Substitutions in a nanobody directed at a MaoC family dehydratase

A protein surface that mixes charged side chains, exposed backbone and small nonpolar patches poses an awkward problem: a binder must cover the nonpolar groups without stranding the polar ones. The target here, a MaoC family dehydratase from Pseudomonadota, presented such a surface to a nanobody (VHH). Every structure and outcome described below was computed rather than measured.

Target sequence: MELSNFKELAGHVGHAFSPSGWEEITQERIDRFAAVTGDNNWYHLDAERAARELPGGRTLAHGLLTLALVPGLSSQIFRVTAHGRALNYGYEKLRFPEPVESGDRLRLHMEVTHAEPDRGGLMIRRNFKMEIEGKRRPGLVADALTLAY

Starting nanobody: EVQLVESGGGLVQPGGSLRLSCAASGFTFKNHAMYWVRQAPGKGLEWVATINNQENKTYYVDSVKGRFTISRDNAKKSLYLQMNSLRAEDTAVYYCARKDTDNWAKNFNSGGYDYRGQGTLVTVSS

Predicted complex (target, then binder):
Amino acid sequence: MELSNFKELAGHVGHAFSPSGWEEITQERIDRFAAVTGDNNWYHLDAERAARELPGGRTLAHGLLTLALVPGLSSQIFRVTAHGRALNYGYEKLRFPEPVESGDRLRLHMEVTHAEPDRGGLMIRRNFKMEIEGKRRPGLVADALTLAY
Amino acid sequence: EVQLVESGGGLVQPGGSLRLSCAASGFTFKNHAMYWVRQAPGKGLEWVATINNQENKTYYVDSVKGRFTISRDNAKKSLYLQMNSLRAEDTAVYYCARKDTDNWAKNFNSGGYDYRGQGTLVTVSS
């Protein structure tokens, strides 16, 4: 879906958007995220130990890596053609129900749930779910708050 | 019901070879990492090899690297262990195994194998 600006999402409350494409979570991406953040726990990085000890036999992506992918994957659901400002205001009800493992493929689902004037702009609430190919539970559920001008 | 049935064990001389098989049923085989583990007489359970479900990557305990090969056939729901250059210390009951992934939070710290068969005996003796 193509929009001229971010505020036009307010006209799509309750619309069922088509999901993003599939995105593979490689070990290289997990390693880079660990290096950037300093979260170097063995269950993210040690493939041999994960194969021995973890229930799925693969390393785990950081939950926050899964969250960090949302803005990029969202650009496959809709895009904005006009220049404007949108502030990542925050998240509510953030949960990581199912672990994302190295090699899993993810796809983002979005629904616009609310929009109202706030702080001189438009506060837009979106519900996000990150689907993991072949797993029943999502890797992320969250309500995202975006302040659009 | 998860079921795992091992076969292919037997008596073999040092330096010999055996191929173990495991027939799996009662779960979506291709979605799970699979394990071979063994228990030598009077000893605890020892991890031998893992094959995961991401590109079928394989991992081995150091004592068997270069001698053992784990493989799987997802269409046949079968797991295999090719054992070459067998040594007396490889004598054990060998188990095909799977971990429980349905309660990931509960089992995150688990070191155990929630599902395994009844095992197949490999004896390496001259």
């Amino acid at each position: 879906m193509e929009l001229s600006n971010f505020k036009e999402l307010a006209g799509h409350v309750g619309h069922a958007f088509s999901p993003s494409g599939w995105e593979e979570i490689t070990q290289e991406r997990i390693d880079r995220f660990a290096a950037v953040t300093g979260d170097n726990n063995w269950y993210h990085l040690d493939a041999e130990r994960a194969a021995r000890e973890l229930p799925g036999g693969r390393t785990l992506a950081h939950g926050l890596l899964t969250l960090a992918l949302v803005p990029g994957l969202s650009s496959q659901i809709f895009r904005v053609t006009a220049h404007g400002r949108a502030l990542n205001y925050g998240y509510e009800k953030l949960r990581f129900p199912e672990p994302v493992e190295s090699g899993d493929r993810l796809r983002l689902h979005m629904e616009v749930t609310h929009a109202e004037p706030d702080r001189g702009g438009l506060m837009i609430r979106r519900n996000f779910k990150m689907e993991i190919e072949g797993k029943r539970r999502p890797g992320l559920v969250a309500d995202a708050l975006t302040l659009a001008y | 019901e998860v079921q795992l049935v091992e076969s292919g064990g037997g008596l073999v001389q040092p330096g010999g070879s055996l191929r173990l098989s495991c027939a799996a049923s009662g779960f979506t085989f291709k979605n799970h990492a699979m394990y071979w583990v063994r228990q030598a007489p009077g000893k605890g359970l020892e991890w031998v090899a893992t094959i995961n479900n991401q590109e079928n990557k394989t991992y081995y305990v150091d004592s068997v690297k270069g001698r053992f090969t784990i493989s799987r056939d997802n269409a046949k729901k079968s797991l295999y262990l090719q054992m070459n250059s067998l040594r007396a210390e490889d004598t054990a009951v060998y188990y095909c195994a799977r971990k429980d992934t349905d309660n990931w939070a509960k089992n995150f710290n688990s070191g155990g194998y929630d599902y395994r068969g009844q095992g197949t005996l490999v004896t390496v003796s001259s």

Numbering is sequential along each chain and follows no antibody scheme. All substitutions were made in the nanobody, and each design was built from and compared with the template, the best design so far.

The first design carried Ala105Tyr in CDR3, where alanine had no steady target contact. In a word, the prediction was worse. The complex could not be modelled reliably, so the cause remained unknown.

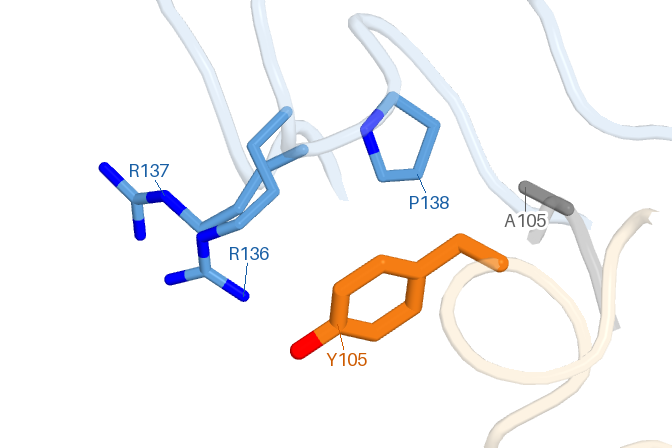
Ala105Tyr near target Arg136, Arg137 and Pro138, with the old binder overlaid on the new pose, the old side chain gray, the new one orange and target residues blue. Only one of the repeated predictions is pictured each time, with dashes for its possible hydrogen bonds; only those that persist from model to model count as bonds in the text.

Lys99Met replaced a CDR3 lysine that hydrogen-bonded to the backbone of target Arg52 and Glu53 and lay against Pro55. It was predicted to make a looser binder. No dependable pose emerged, but methionine's inability to donate those bonds was a plausible cause.

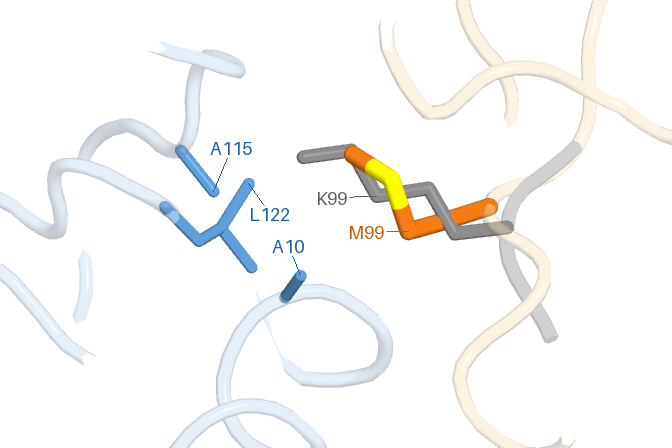
Lys99Met, overlaid in the new pose, with target Ala10, Ala115 and Leu122.

Phe108Leu removed a CDR3 ring that rested on target Tyr43, Leu54 and Leu60. The substitution disfavored predicted binding. The nanobody's placement was uncertain, though leucine may have been too small to span this patch.

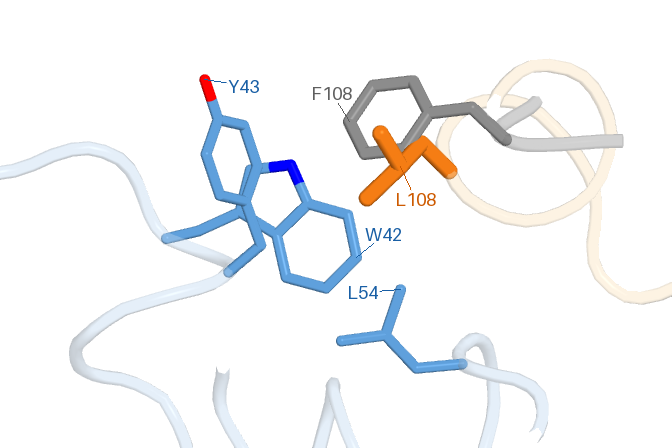
Phe108Leu, overlaid in the new pose, with target Trp42, Tyr43 and Leu54.

Thr101Phe enlarged a CDR3 residue that touched target Pro55. The variant's predicted affinity was lower than the template's. Its model was too uncertain to show why.

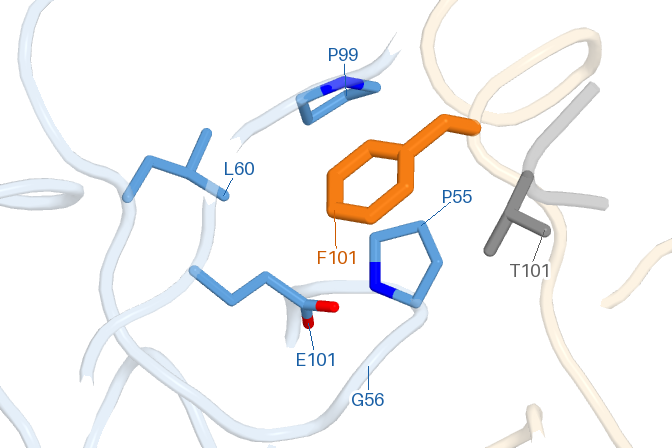
Thr101Phe, overlaid in the new pose, with target Pro55, Leu60 and Pro99.

Tyr35Glu replaced a CDR1 tyrosine hydrogen-bonded to the backbone of target Leu54. The computed result was, in short, worse. No trustworthy pose was obtained, although burying a carboxylate beside backbone carbonyls could be costly. The starting nanobody remained the template.

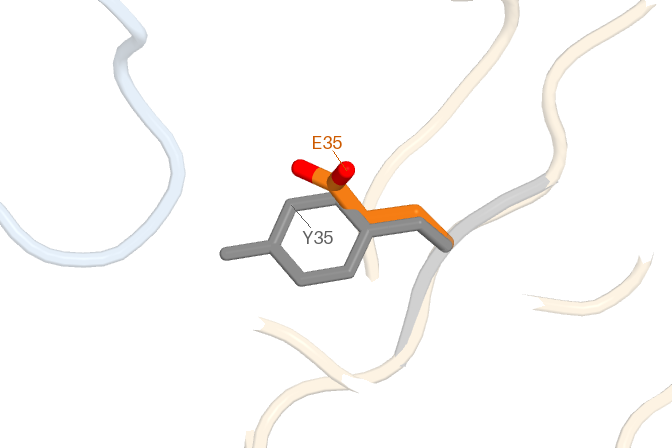
Tyr35Glu, overlaid in the new pose, with no target residue near enough to draw.

Gln54Ile altered a CDR2 residue lying against target Arg58 and Gly103. It was predicted to make a tighter binder and became the template. Isoleucine kept the Arg58 contact, while binder Trp104 lost its contact with target Leu54. A branched hydrocarbon may have suited the arginine's aliphatic stem better than an amide did.

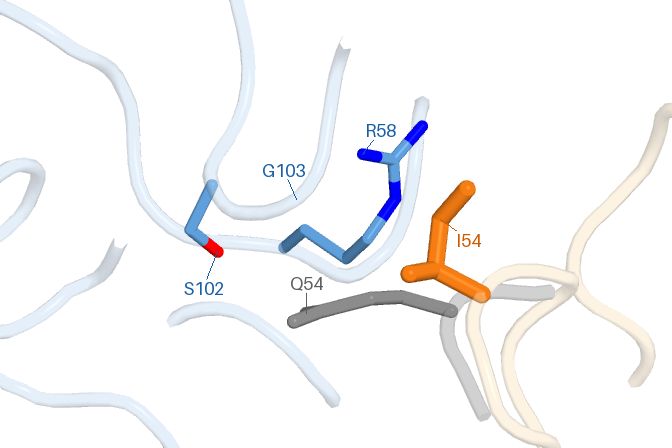
Gln54Ile with target Arg58, Ser102 and Gly103.

Asn52Gln lengthened a CDR2 side chain that also leaned on target Arg58. The substitution favored predicted binding and was carried forward. Glutamine preserved that contact and added a hydrogen bond to the backbone of target Gly57, probably because the extra methylene brought its amide within reach.

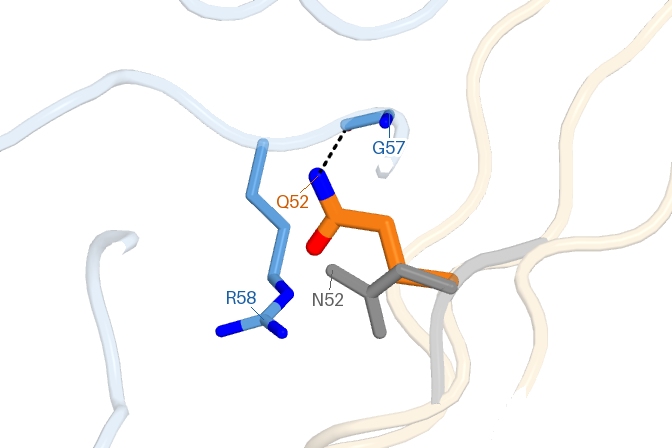
Asn52Gln with target Gly57 and Arg58.

Gln52Gly removed this side chain from beside target Gly57 and Arg58. Predicted affinity was lower. Glycine made no lasting contact, supporting the inference that the position needed both reach and a polar tip.

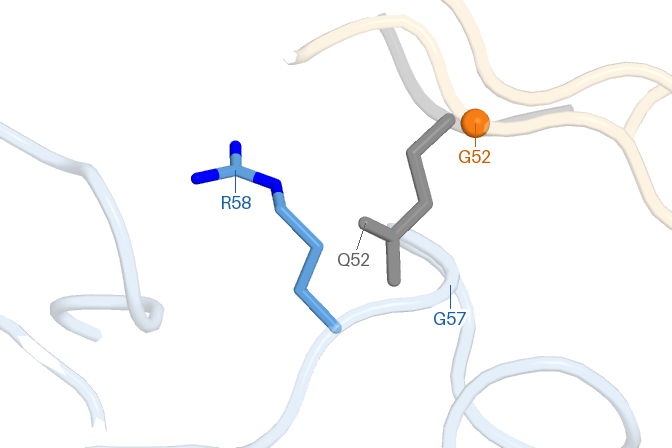
Gln52Gly with target Gly57 and Arg58.

Asn53Asp placed a charge at a CDR2 position that only grazed target Gly56 and Arg58. The prediction was essentially neutral, and the template was retained. Aspartate formed a salt bridge with Arg58, but the cost of taking both charges from water may have cancelled the gain.

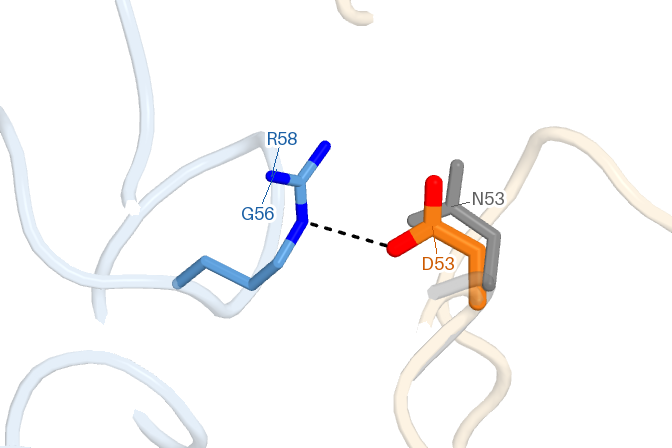
Asn53Asp with target Gly56 and Arg58.

The next design was Tyr59Phe + Phe108Ser + Tyr113Trp. In CDR2, Tyr59 covered the target's helical Ala47, Glu48 and Ala51; in CDR3, Phe108 met target Tyr43 and Leu54, and Tyr113 brushed target Arg52. The combination was predicted to bind more loosely. Phe59 and Trp113 matched their predecessors' contacts, but Ser108 held none. Binder Asn53 gained a hydrogen bond to target Arg58, and binder Asn107 lost its packing against target Pro55. The missing ring at 108 was the likeliest cause, though it was not isolated.

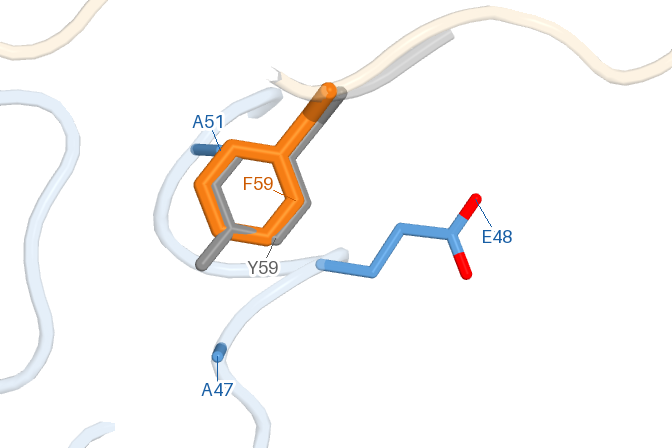
Tyr59Phe with target Ala47, Glu48 and Ala51.

Ala105Tyr + Ser110Arg + Tyr113Phe changed three CDR3 residues, of which only Tyr113 even skimmed the target, at Arg52. Together they favored predicted binding, and all entered the template. Tyr105 hydrogen-bonded to the backbone of target Phe96 and lay along Pro97, Glu98 and Pro99, whereas binder Arg110 and Phe113 added no contacts. Binder Trp104 gained a hydrogen bond to target Glu101, while binder Tyr35 lost its bond to target Leu54 and binder Asn107 its packing on target Pro55.

Aromatic rings pair well with proline, which made Tyr105 an attractive explanation. Yet Ala105Tyr alone had fared worse in the starting nanobody, so any benefit apparently depended on its companions or on the altered CDR2.

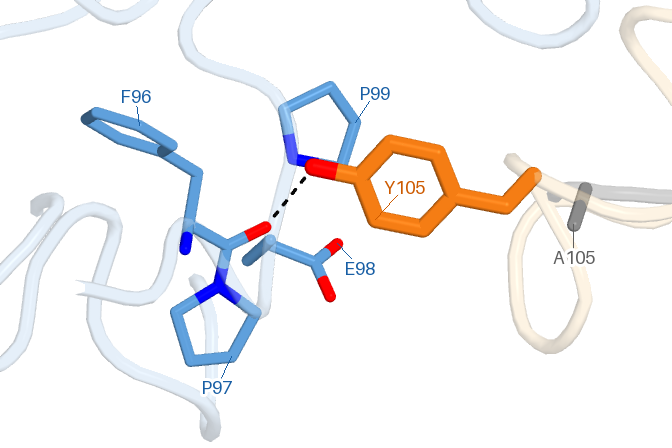
Ala105Tyr with target Phe96, Pro97, Glu98 and Pro99.

In Asn53Pro + Phe108Leu + Arg110Ser, the outgoing asparagine lightly touched target Gly56 and Arg58, the phenylalanine met target Tyr43 and Leu54, and the arginine had no steady partner. Predicted affinity was lower. Positions 53 and 110 engaged the target as little as before, while Leu108 shifted to target Pro55, joined by binder Asn107. Binder Trp104 lost its bond to target Glu101, and binder Tyr105 left target Pro97, suggesting that CDR3 had settled differently.

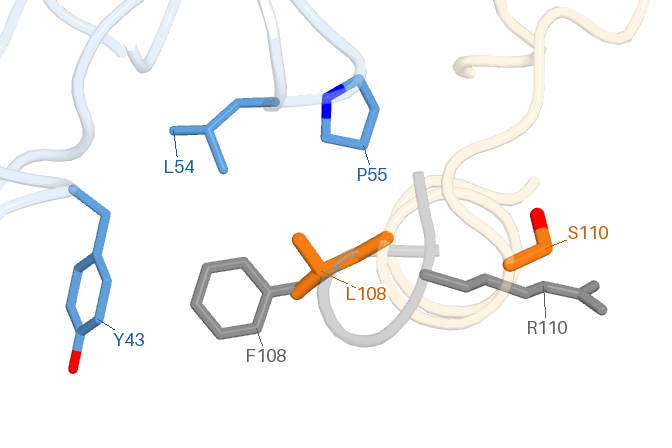
Phe108Leu and Arg110Ser with target Tyr43, Leu54 and Pro55.

Asn31His + Lys99Tyr + Asn107Trp replaced the lysine bonded to the backbone of target Arg52 and Glu53, along with CDR1 and CDR3 asparagines that grazed target Gly134 and Pro55, respectively. Put briefly, the prediction was far worse. His31 packed against target Gly134 and Tyr99 against target Leu54 and Pro55. Trp107 spread across target Trp42, Tyr43 and Glu53 through Pro55, bonding to the Glu53 backbone. However, the lysine's bonds vanished, as did the salt bridge from binder Lys65 to target Glu48 and the bond from binder Trp104 to target Glu101. The new contacts apparently could not repay these polar losses, although no single substitution could be blamed.

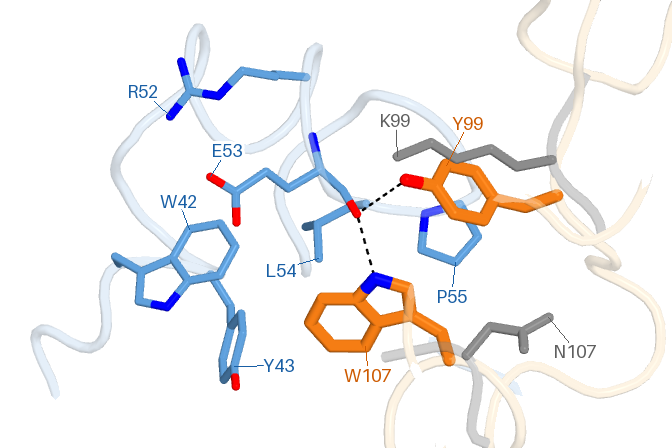
Lys99Tyr and Asn107Trp with target Trp42, Tyr43 and Arg52 through Pro55.

Asn53Asp + Glu55Gly + Phe108Leu changed the asparagine bordering target Arg58, a CDR2 glutamate near the like charge of target Glu24, and the ring on target Tyr43 and Leu54. The set disfavored predicted binding. Asp53 paired with target Arg58 and Gly55 removed the repulsion, but Leu108 scarcely reached target Leu54 and Pro55. Binder Trp104 and Tyr105 again lost target Glu101 and Pro97. Since Phe108Leu had also fared worse alone, it was the leading suspect.

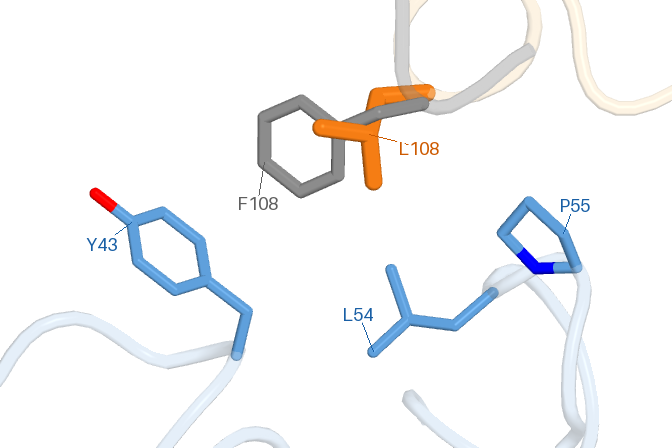
Phe108Leu with target Tyr43, Leu54 and Pro55.

Thr50Ser removed a methyl group from a CDR2 residue that packed against target Ala51 and hydrogen-bonded to its backbone. Predicted affinity fell. Serine made only glancing contact, and binder Tyr35 bonded to that backbone instead. The methyl probably supplied packing and oriented the hydroxyl.

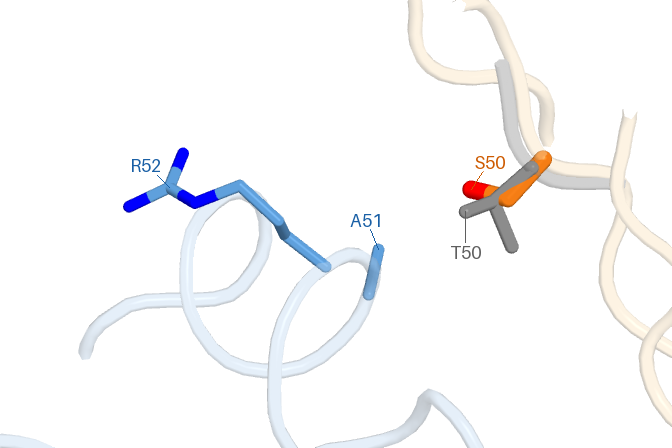
Thr50Ser with target Ala51 and Arg52.

Tyr59Phe, now alone, removed the hydroxyl from the ring covering target Ala47, Glu48 and Ala51. Predicted affinity was similar, and the template kept tyrosine. Phenylalanine made the same contacts, suggesting that the ring did the work.

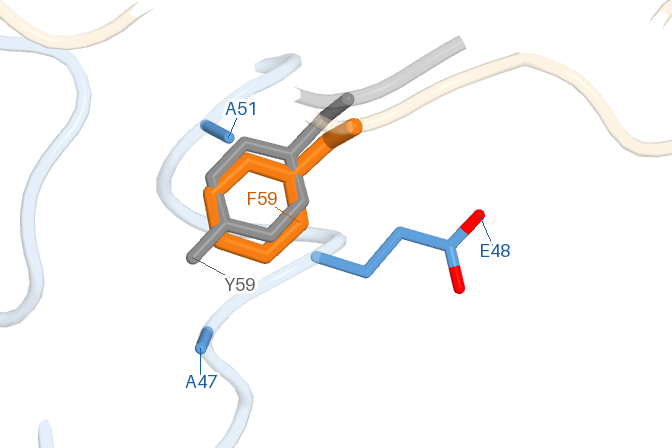
Tyr59Phe with target Ala47, Glu48 and Ala51.

Tyr35Leu + Tyr59Trp + Asn107Arg enlarged that ring and changed two marginal contacts, those of Tyr35 with target Ala51 and Leu54 through Gly57, and of Asn107 with target Pro55. The computed verdict was far worse. Without a credible model of the complex, the loss could not be assigned to any one substitution.

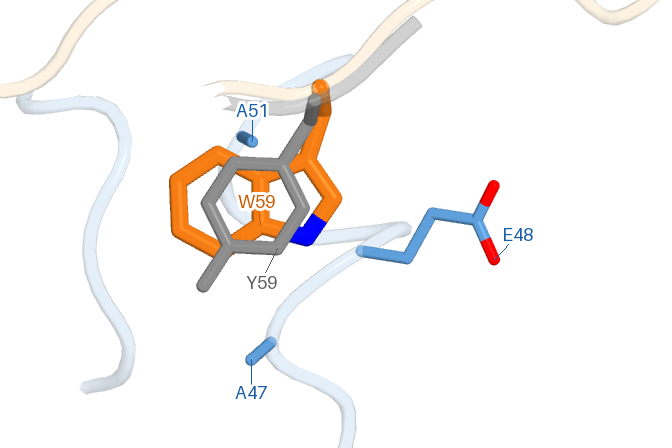
Tyr59Trp with target Ala47, Glu48 and Ala51.

Asn53Trp put a large ring where asparagine had skirted target Gly56 and Arg58. It was predicted to make a looser binder. Tryptophan gained packing against Arg58, so the contacts did not explain the decline.

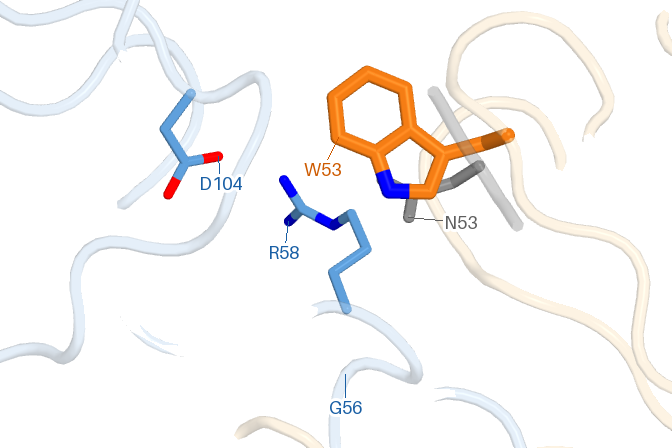
Asn53Trp with target Gly56, Arg58 and Asp104.

The best design overall carried Asn52Gln + Gln54Ile + Ala105Tyr + Ser110Arg + Tyr113Phe. It was predicted to bind far better than the starting nanobody, and its interface was modelled with confidence.

Final nanobody: EVQLVESGGGLVQPGGSLRLSCAASGFTFKNHAMYWVRQAPGKGLEWVATIQNIENKTYYVDSVKGRFTISRDNAKKSLYLQMNSLRAEDTAVYYCARKDTDNWYKNFNRGGFDYRGQGTLVTVSS

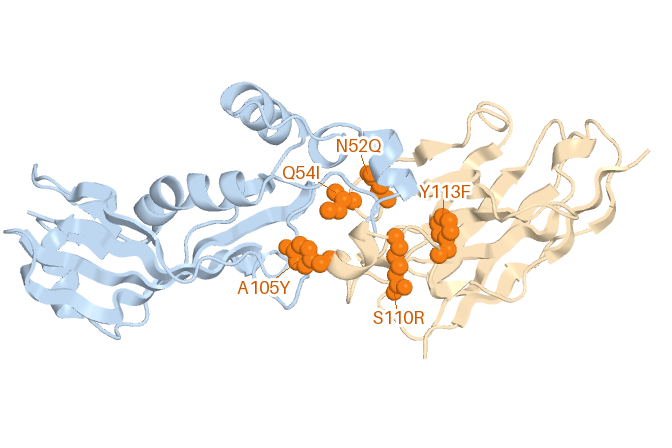
The whole final complex, with the target pale blue, the binder pale orange and side chains that differ from the start as orange spheres.

For this target, the predictions favored hydrogen bonds to exposed backbone, flanked by nonpolar packing. Binder Thr50, Gln52 and Lys99 supplied such bonds, calling for a branched hydroxyl side chain, a long amide and a long cationic donor, while nonpolar Ile54 suited target Arg58. Along the target helix, binder Trp47 met target Arg52, binder Lys65 paired with target Glu48, and either tyrosine or phenylalanine served at binder position 59. In CDR3, the rings of Trp104, Phe108 and, in its final context, Tyr105 covered the target's prolines, leucines and Tyr43.

The predictions argued against shrinking binder positions 50, 52 or 108, replacing Lys99, or introducing glutamate at 35, tryptophan at 53 or phenylalanine at 101. An added salt bridge at 53 brought no predicted gain, and extra packing was not favored where established polar contacts were lost with it.